Biochemist: The target is a DUF1893 domain-containing protein from a Spirochaetales bacterium: MTPPHWFKGHTLEQPFSLALYDWDGNLLFSHTGRWLYPLLAAQNFIETNALDGEKLLLHDRIAGRAAAALTILMGLRVVKVDLMSSLATKLYTKHGVDFSYNTLVERIDCQTESLLSDQMSLEEIARFIEERVAHNLENSHPQ

The starting minibinder is: GESLAQQFAKKVRTNKPAFLAMLGIMQVVFDDWDEKFSKEELEKKLEEAIENDQSMSEEQKKEAKEYVKENLDEVYEFYKAMKEEFGKDLANQ

This is the structural model for those sequences.
Amino acid sequence: MTPPHWFKGHTLEQPFSLALYDWDGNLLFSHTGRWLYPLLAAQNFIETNALDGEKLLLHDRIAGRAAAALTILMGLRVVKVDLMSSLATKLYTKHGVDFSYNTLVERIDCQTESLLSDQMSLEEIARFIEERVAHNLENSHPQ
Amino acid sequence: GESLAQQFAKKVRTNKPAFLAMLGIMQVVFDDWDEKFSKEELEKKLEEAIENDQSMSEEQKKEAKEYVKENLDEVYEFYKAMKEEFGKDLANQ
């Protein structure tokens, strides 16, 4: 799915950390939060408004593997990311997501990215994220 | 055993009001990160956060507030767990 030309050069407006658009460029949803909170709020917005994620465009500020998994599960298929991890690109490529980025790094420097593995399914990643905060990860260490 | 915070986290996947309450908790943690609210203070802050959430319909706001009121003990335990874990991540930024 080829994104519209206006999206290719799009700059995420300050102070947004995440924004959703329709194909005509109308801003549908925006968020300024940190971590995965903006994506979880976007998930609720999409469900509440019965939107088809495949008809939306996502501009995300930072995306690691966890963000990519949630994005795919929400049905989003056209994505631009300011700071993207190679781990996230693997998921996007595997699932046929059209993506672009301003900066690529091997991994996002955060605990969430370190705790995930290539063997986890999208659903396992989503479950891990939802349970992580409440779970004391005794003896768990990044691999 | 399984803590109240862990019980809440498991509900988030299958219980929509619990998921909505989690969104409110995340907002409070991020917006008031330097605070350590008591259980009663948290309930009021969550009602404010939920009311102001742009992703929620009016029905969802009502459901989330009711969930928080009816399940405040587990919501509070999840808040404390999340604040501790997120405090570590935010401090590294």
């Amino acid at each position: 799915m080829t994104p519209p030309h206006w999206f290719k050069g799009h700059t995420l407006e300050q102070p947004f950390s995440l924004a959703l658009y329709d194909w005509d460029g109308n801003l549908l949803f925006s968020h300024t939060g940190r971590w995965l909170y903006p994506l979880l709020a976007a998930q609720n917005f999409i469900e509440t408004n019965a939107l088809d994620g495949e008809k939306l465009l996502l501009h995300d500020r930072i995306a690691g593997r966890a963000a990519a998994a949630l994005t795919i599960l929400m049905g989003l298929r056209v994505v631009k990311v300011d700071l993207m991890s190679s781990l996230a690109t693997k998921l996007y490529t595997k699932h046929g997501v059209d993506f672009s980025y301003n900066t690529l790094v091997e991994r996002i420097d955060c605990q969430t990215e370190s705790l995930l593995s290539d063997q986890m399914s999208l659903e396992e990643i989503a479950r891990f994220i939802e349970e992580r905060v409440a779970h004391n990860l005794e003896n768990s260490h990044p691999q | 055993g399984e803590s109240l915070a862990q019980q809440f986290a498991k509900k988030v996947r299958t219980n929509k009001p619990a998921f909505l309450a989690m969104l409110g908790i995340m907002q409070v943690v991020f917006d008031d990160w330097d605070e350590k609210f008591s259980k009663e203070e948290l309930e009021k802050k969550l009602e404010e956060a939920i009311e102001n959430d742009q992703s929620m319909s009016e029905e969802q706001k009502k459901e989330a507030k009711e969930y928080v009121k009816e399940n405040l003990d587990e919501v509070y335990e999840f808040y404390k767990a999340m604040k501790e874990e997120f405090g570590k991540d935010l401090a590294n930024q």

Where do they meet?

Structural biologist: Mainly along two helical stretches of the target, around Y37 to T48 and E130 to A134, and the loop bearing R34. All structures and outcomes here are computed predictions, plausible but never measured.

Biochemist: If Q60L were the only change to the binder, would predicted binding stay the same?

Structural biologist: No, it drops sharply. Q60, in the binder's fourth helix, hydrogen-bonds to target N44 and T48. Leucine cannot make those bonds, and no reliable pose emerges.

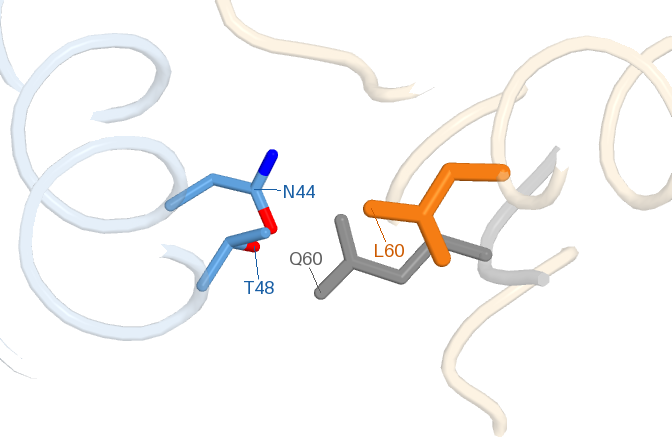
Q60L near target N44 and T48, with the old side chain gray, the new one orange and target residues blue. These views use one predicted model apiece and draw its polar contacts as dashes; the text follows the consensus of the predictions, so the two can differ.

Biochemist: Is my colleague right to expect weaker binding from D89N?

Structural biologist: Yes, it is predicted to be weaker. D89, in the binder's fifth helix, forms a salt bridge with target R132. Neutral asparagine loses it, a likely cost, and the pose shifts.

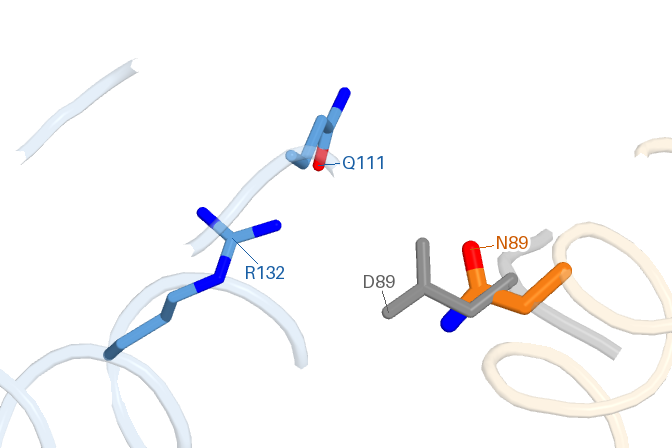
D89N with target Q111 and R132.

Biochemist: Would M82K strengthen the modelled grip?

Structural biologist: Yes, and it becomes the working design. This fourth-helix methionine rests against target V133, whereas lysine hydrogen-bonds to that residue's backbone. The pose shifts, bringing binder A9, M22 and Q27 against target A134, Y37 and H31. D89N gains those contacts too, so the lysine's bond is the likelier advantage.

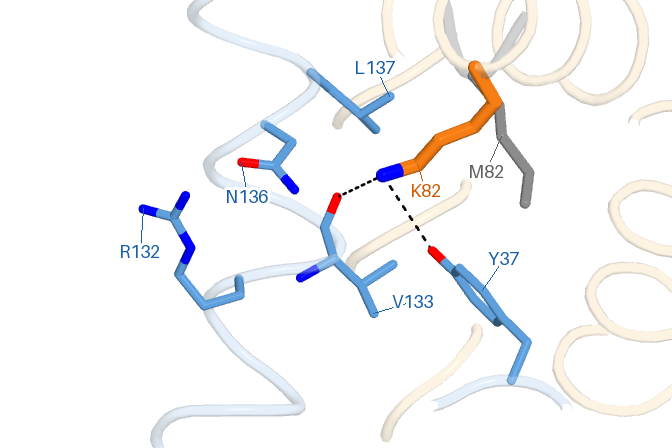
M82K near target Y37 and V133, with the old binder laid onto the new pose.

Biochemist: How does K82M+E85D fare in the predictions?

Structural biologist: Far worse. Methionine gives up the backbone bond and only grazes target L137, while the shorter acid at nearby 85 still bonds to target N136. Losing lysine probably hurts, though E85D may contribute.

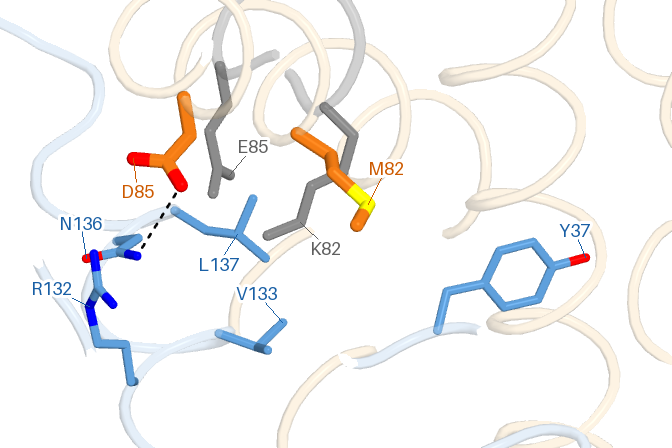
K82M+E85D near target V133, N136 and L137.

Biochemist: With K82E+E84K, does computed binding hold steady?

Structural biologist: No, it falls steeply. Glutamate at 82 bonds to target N136 instead, since it cannot donate a hydrogen bond to a backbone carbonyl. Position 84 has no lasting contact either way, which points toward 82 without isolating it.

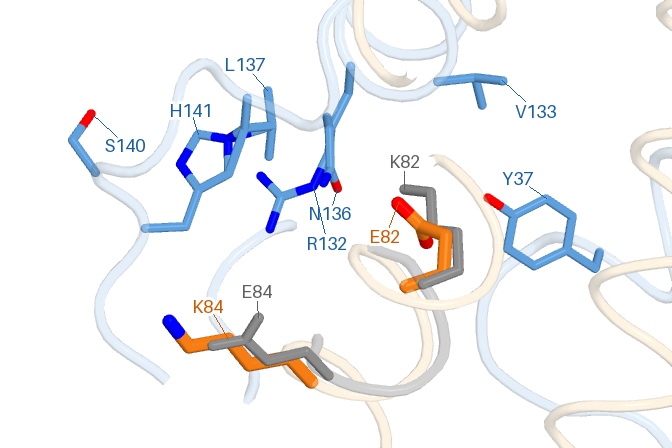
K82E+E84K near target V133, N136 and S140.

Biochemist: My colleague expects L20F+F78Y to bind more poorly. Does it?

Structural biologist: Yes, far more poorly in the model. Position 20, in the second helix, skims target N44 either way. Fourth-helix F78 nestles against target V133 and L137, while tyrosine makes only glancing contacts; perhaps its hydroxyl suits this greasy spot badly. The binder's K16 and Q60 also lose their links to target E47 and N44, respectively.

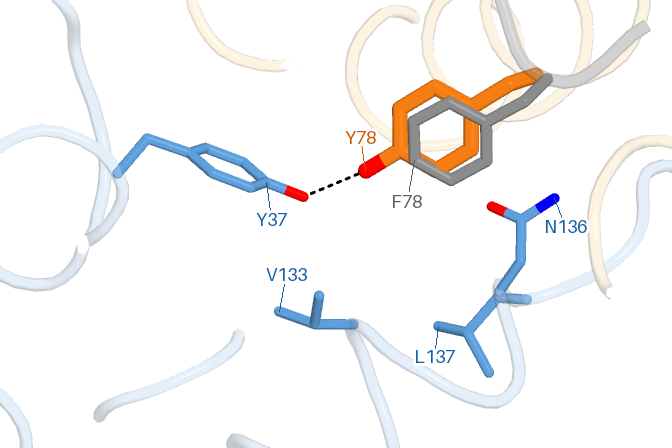
F78Y near target Y37, V133 and L137.

Biochemist: Would D31F+S57A tighten the predicted hold?

Structural biologist: No, it loosens it. Phenylalanine in the second helix leans on target T32, which aspartate only brushed, and loop position 57 stays marginal beside target T48. Binder Q27 loses its hydrogen bond to target H31, which may outweigh the added packing.

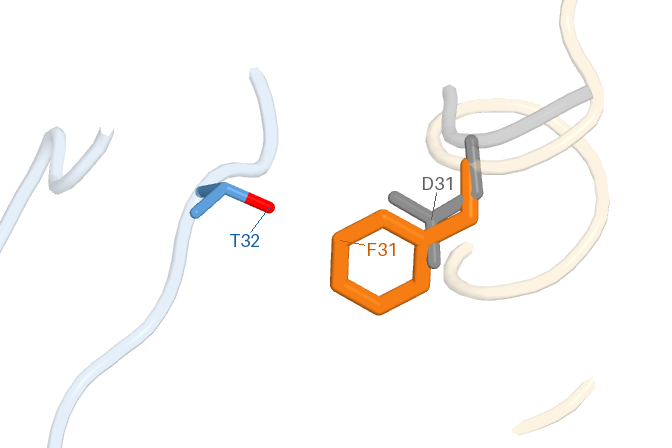
D31F beside target T32.

Biochemist: How is W33E+E84V predicted to compare?

Structural biologist: It does better and becomes the working design. The binder's loop tryptophan has no stable contact, but glutamate there forms a salt bridge with target R34. Position 84 stays disengaged, so the charge pair is the plausible cause, though the mutations come together.

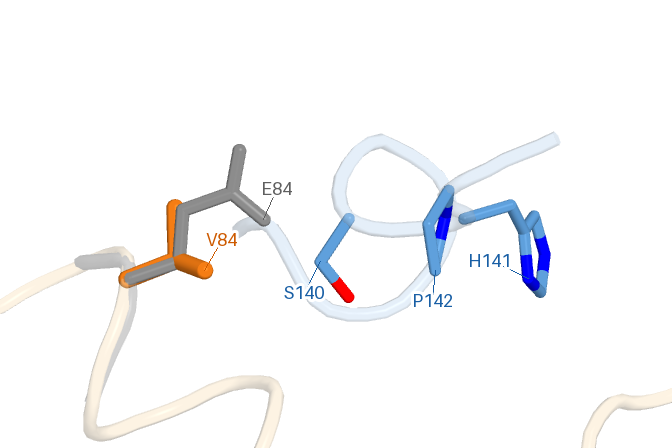
E84V with target S140, H141 and P142.

Biochemist: Would Q6E+K82L leave predicted binding unchanged?

Structural biologist: No, it declines greatly. First-helix position 6 moves from target E138 to A134. Leucine at 82 touches target V133 but cannot bond to its backbone, and the pose shifts, shedding the contacts of binder A9, M22 and Q27. That fits a need for lysine, although Q6E may share the blame.

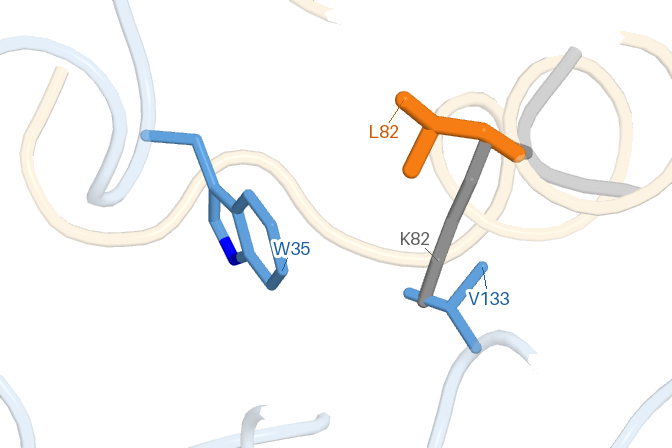
K82L near target W35 and V133, with the old binder laid onto the new pose.

Biochemist: Is R13F+D89T a poorer binder, as my colleague suspects?

Structural biologist: No, it is predicted to bind more strongly and becomes the working design. Binder loop residue R13 by now hardly reaches target E130 and E131. Phenylalanine settles against target L40, E130 and V133, plausibly burying nonpolar surface. D89 has already lost its salt bridge and threonine adds no contact, so I suspect the ring, without proof.

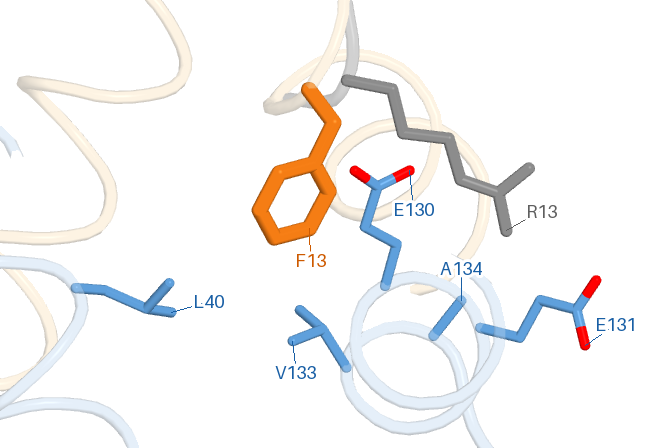
R13F near target L40, E130 and V133.

Biochemist: Does L23I+L90E improve the computed grip?

Structural biologist: No, it stays roughly level, so neither mutation is kept. In the second helix, isoleucine retains leucine's contacts with target A41 and N44 but not L40. Fifth-helix position 90 trades a faint touch on target S140 for one on R34.

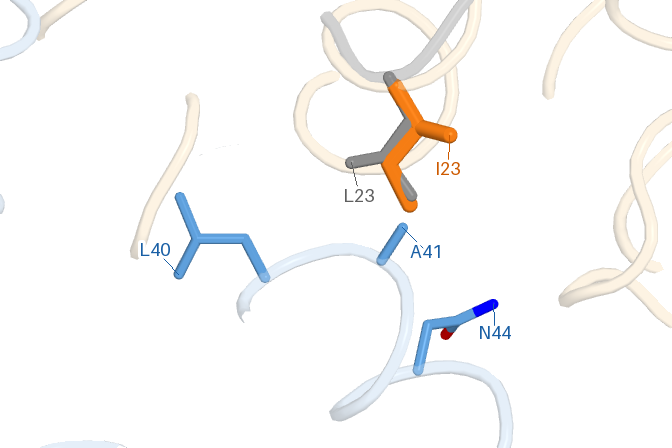
L23I against target L40, A41 and N44.

Biochemist: And how does L23W fare?

Structural biologist: Far worse, by prediction. Tryptophan leaves target L40 and N44 and reaches H31, Y37 and P38. Binder Q54 and S55 lose hydrogen bonds to target S30 and N44, suggesting that the bulky ring pries their loop away.

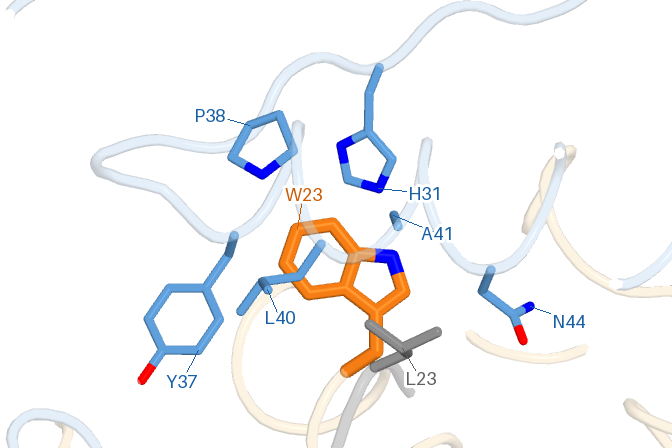
L23W among target H31, Y37, L40, A41 and N44.

Biochemist: Would modelled binding stay the same with A9G+E85A?

Structural biologist: Yes, about the same, and the working design stands. Glycine gives up most of first-helix A9's packing on target V133 and A134, and alanine loses E85's contact with target S140. Binder K82 gains a salt bridge to target E138, which may compensate.

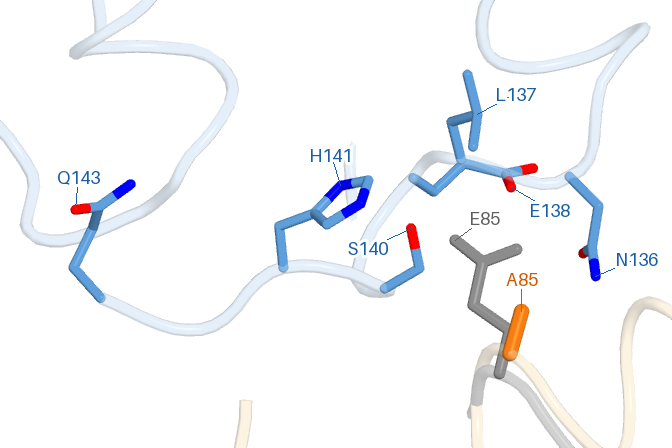
E85A near target N136, E138 and S140.

Biochemist: My colleague thinks Q6R+E33D weakens binding. Is that so?

Structural biologist: No, predicted binding is comparable, and the pair is not kept. Aspartate preserves the bridge to target R34. Arginine replaces a now idle glutamine, bonding to the backbone of target A134 and pairing with E138. These new contacts don't explain the flat result.

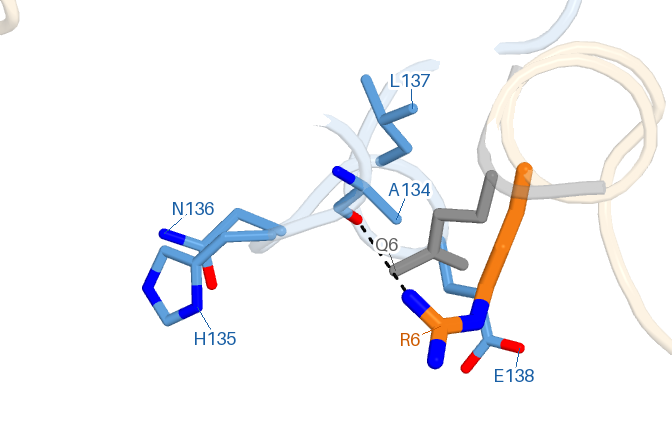
Q6R near target A134, L137 and E138.

Biochemist: Would M22L+E33V strengthen the predicted grip?

Structural biologist: No, it weakens it greatly, and the binder sits differently. Leucine loses second-helix M22's contact with target Y37, and valine cannot pair with target R34. Either loss could be responsible.

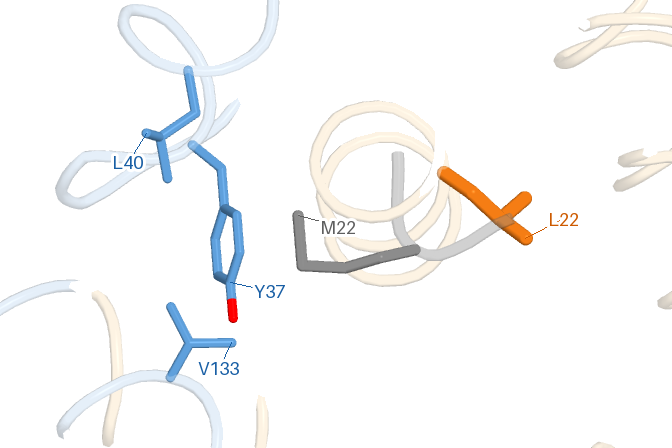
M22L near target Y37, L40 and V133.

Biochemist: How does M26I compare in the model?

Structural biologist: It fares worse. Both side chains lie against target Y37, but binder F86 loses contact with target W35. Branched isoleucine may fit this second-helix position less well than flexible methionine.

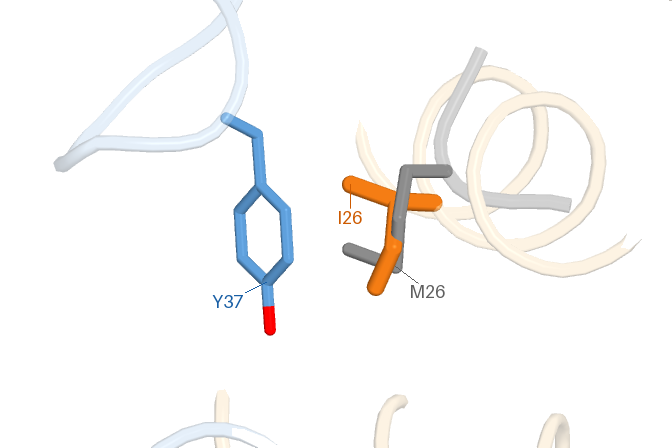
M26I against target Y37.

Biochemist: If the only changes were L90A+A91K, would predicted binding hold?

Structural biologist: Yes, roughly, so the working design stays. Alanine at 90 grazes target R34 instead of S140, and lysine at 91 loses a faint touch on R34. Both seem peripheral.

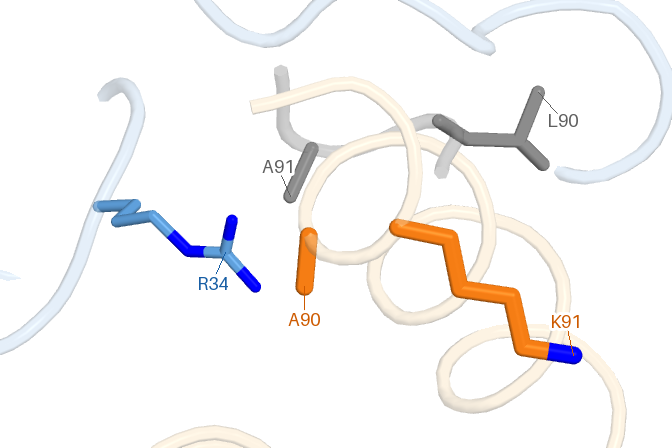
L90A+A91K near target R34, with the old binder laid onto the new pose.

Biochemist: Is my colleague right that L90F binds less well?

Structural biologist: No, computed binding is similar, and it is not adopted. The ring merely brushes target R34, much as leucine brushes S140, so extra bulk apparently finds little to bury.

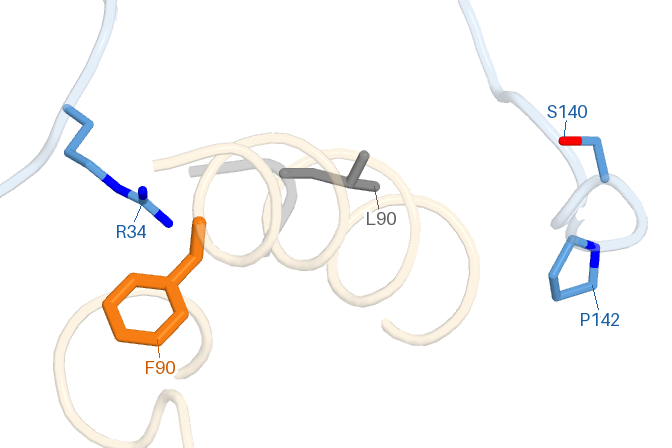
L90F near target R34, S140 and P142.

Biochemist: Which design is best overall?

Structural biologist: The one carrying R13F+W33E+M82K+E84V+D89T, predicted to bind far better than the start, with a confidently modelled interface: GESLAQQFAKKVFTNKPAFLAMLGIMQVVFDDEDEKFSKEELEKKLEEAIENDQSMSEEQKKEAKEYVKENLDEVYEFYKAKKVEFGKTLANQ

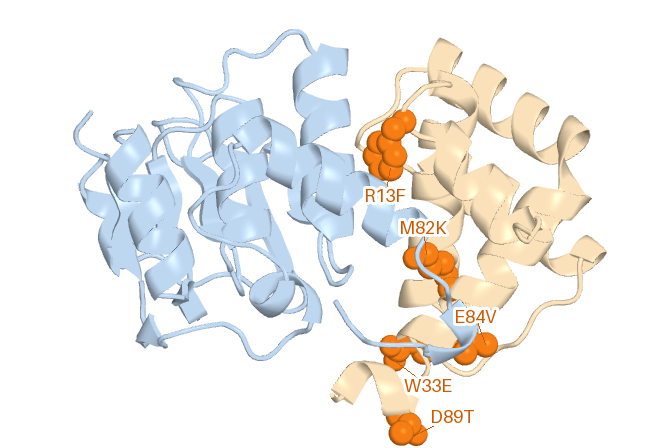
The final complex, with the target pale blue, the binder pale orange and side chains that differ from the start as orange spheres.

Biochemist: So what does this target want from a binder?

Structural biologist: The predictions favor a nonpolar core with well-placed polar anchors. Binder F13 and F78 cover target V133, a medium aliphatic residue at 23 meets target A41 and N44, and methionines at 22 and 26 lie on target Y37. Around them, binder Q60 bonds to target N44 and T48, K82 to the V133 backbone, and an acid at 33 pairs with target R34. The cases for 13, 22, 33 and 78 rest on paired mutations, while position 90 appears permissive.

The predictions argue against leucine at 60, giving up lysine at 82, tryptophan at 23 and isoleucine at 26. They also disfavor adding packing at the expense of the hydrogen bonds made by binder Q27, Q54 and S55.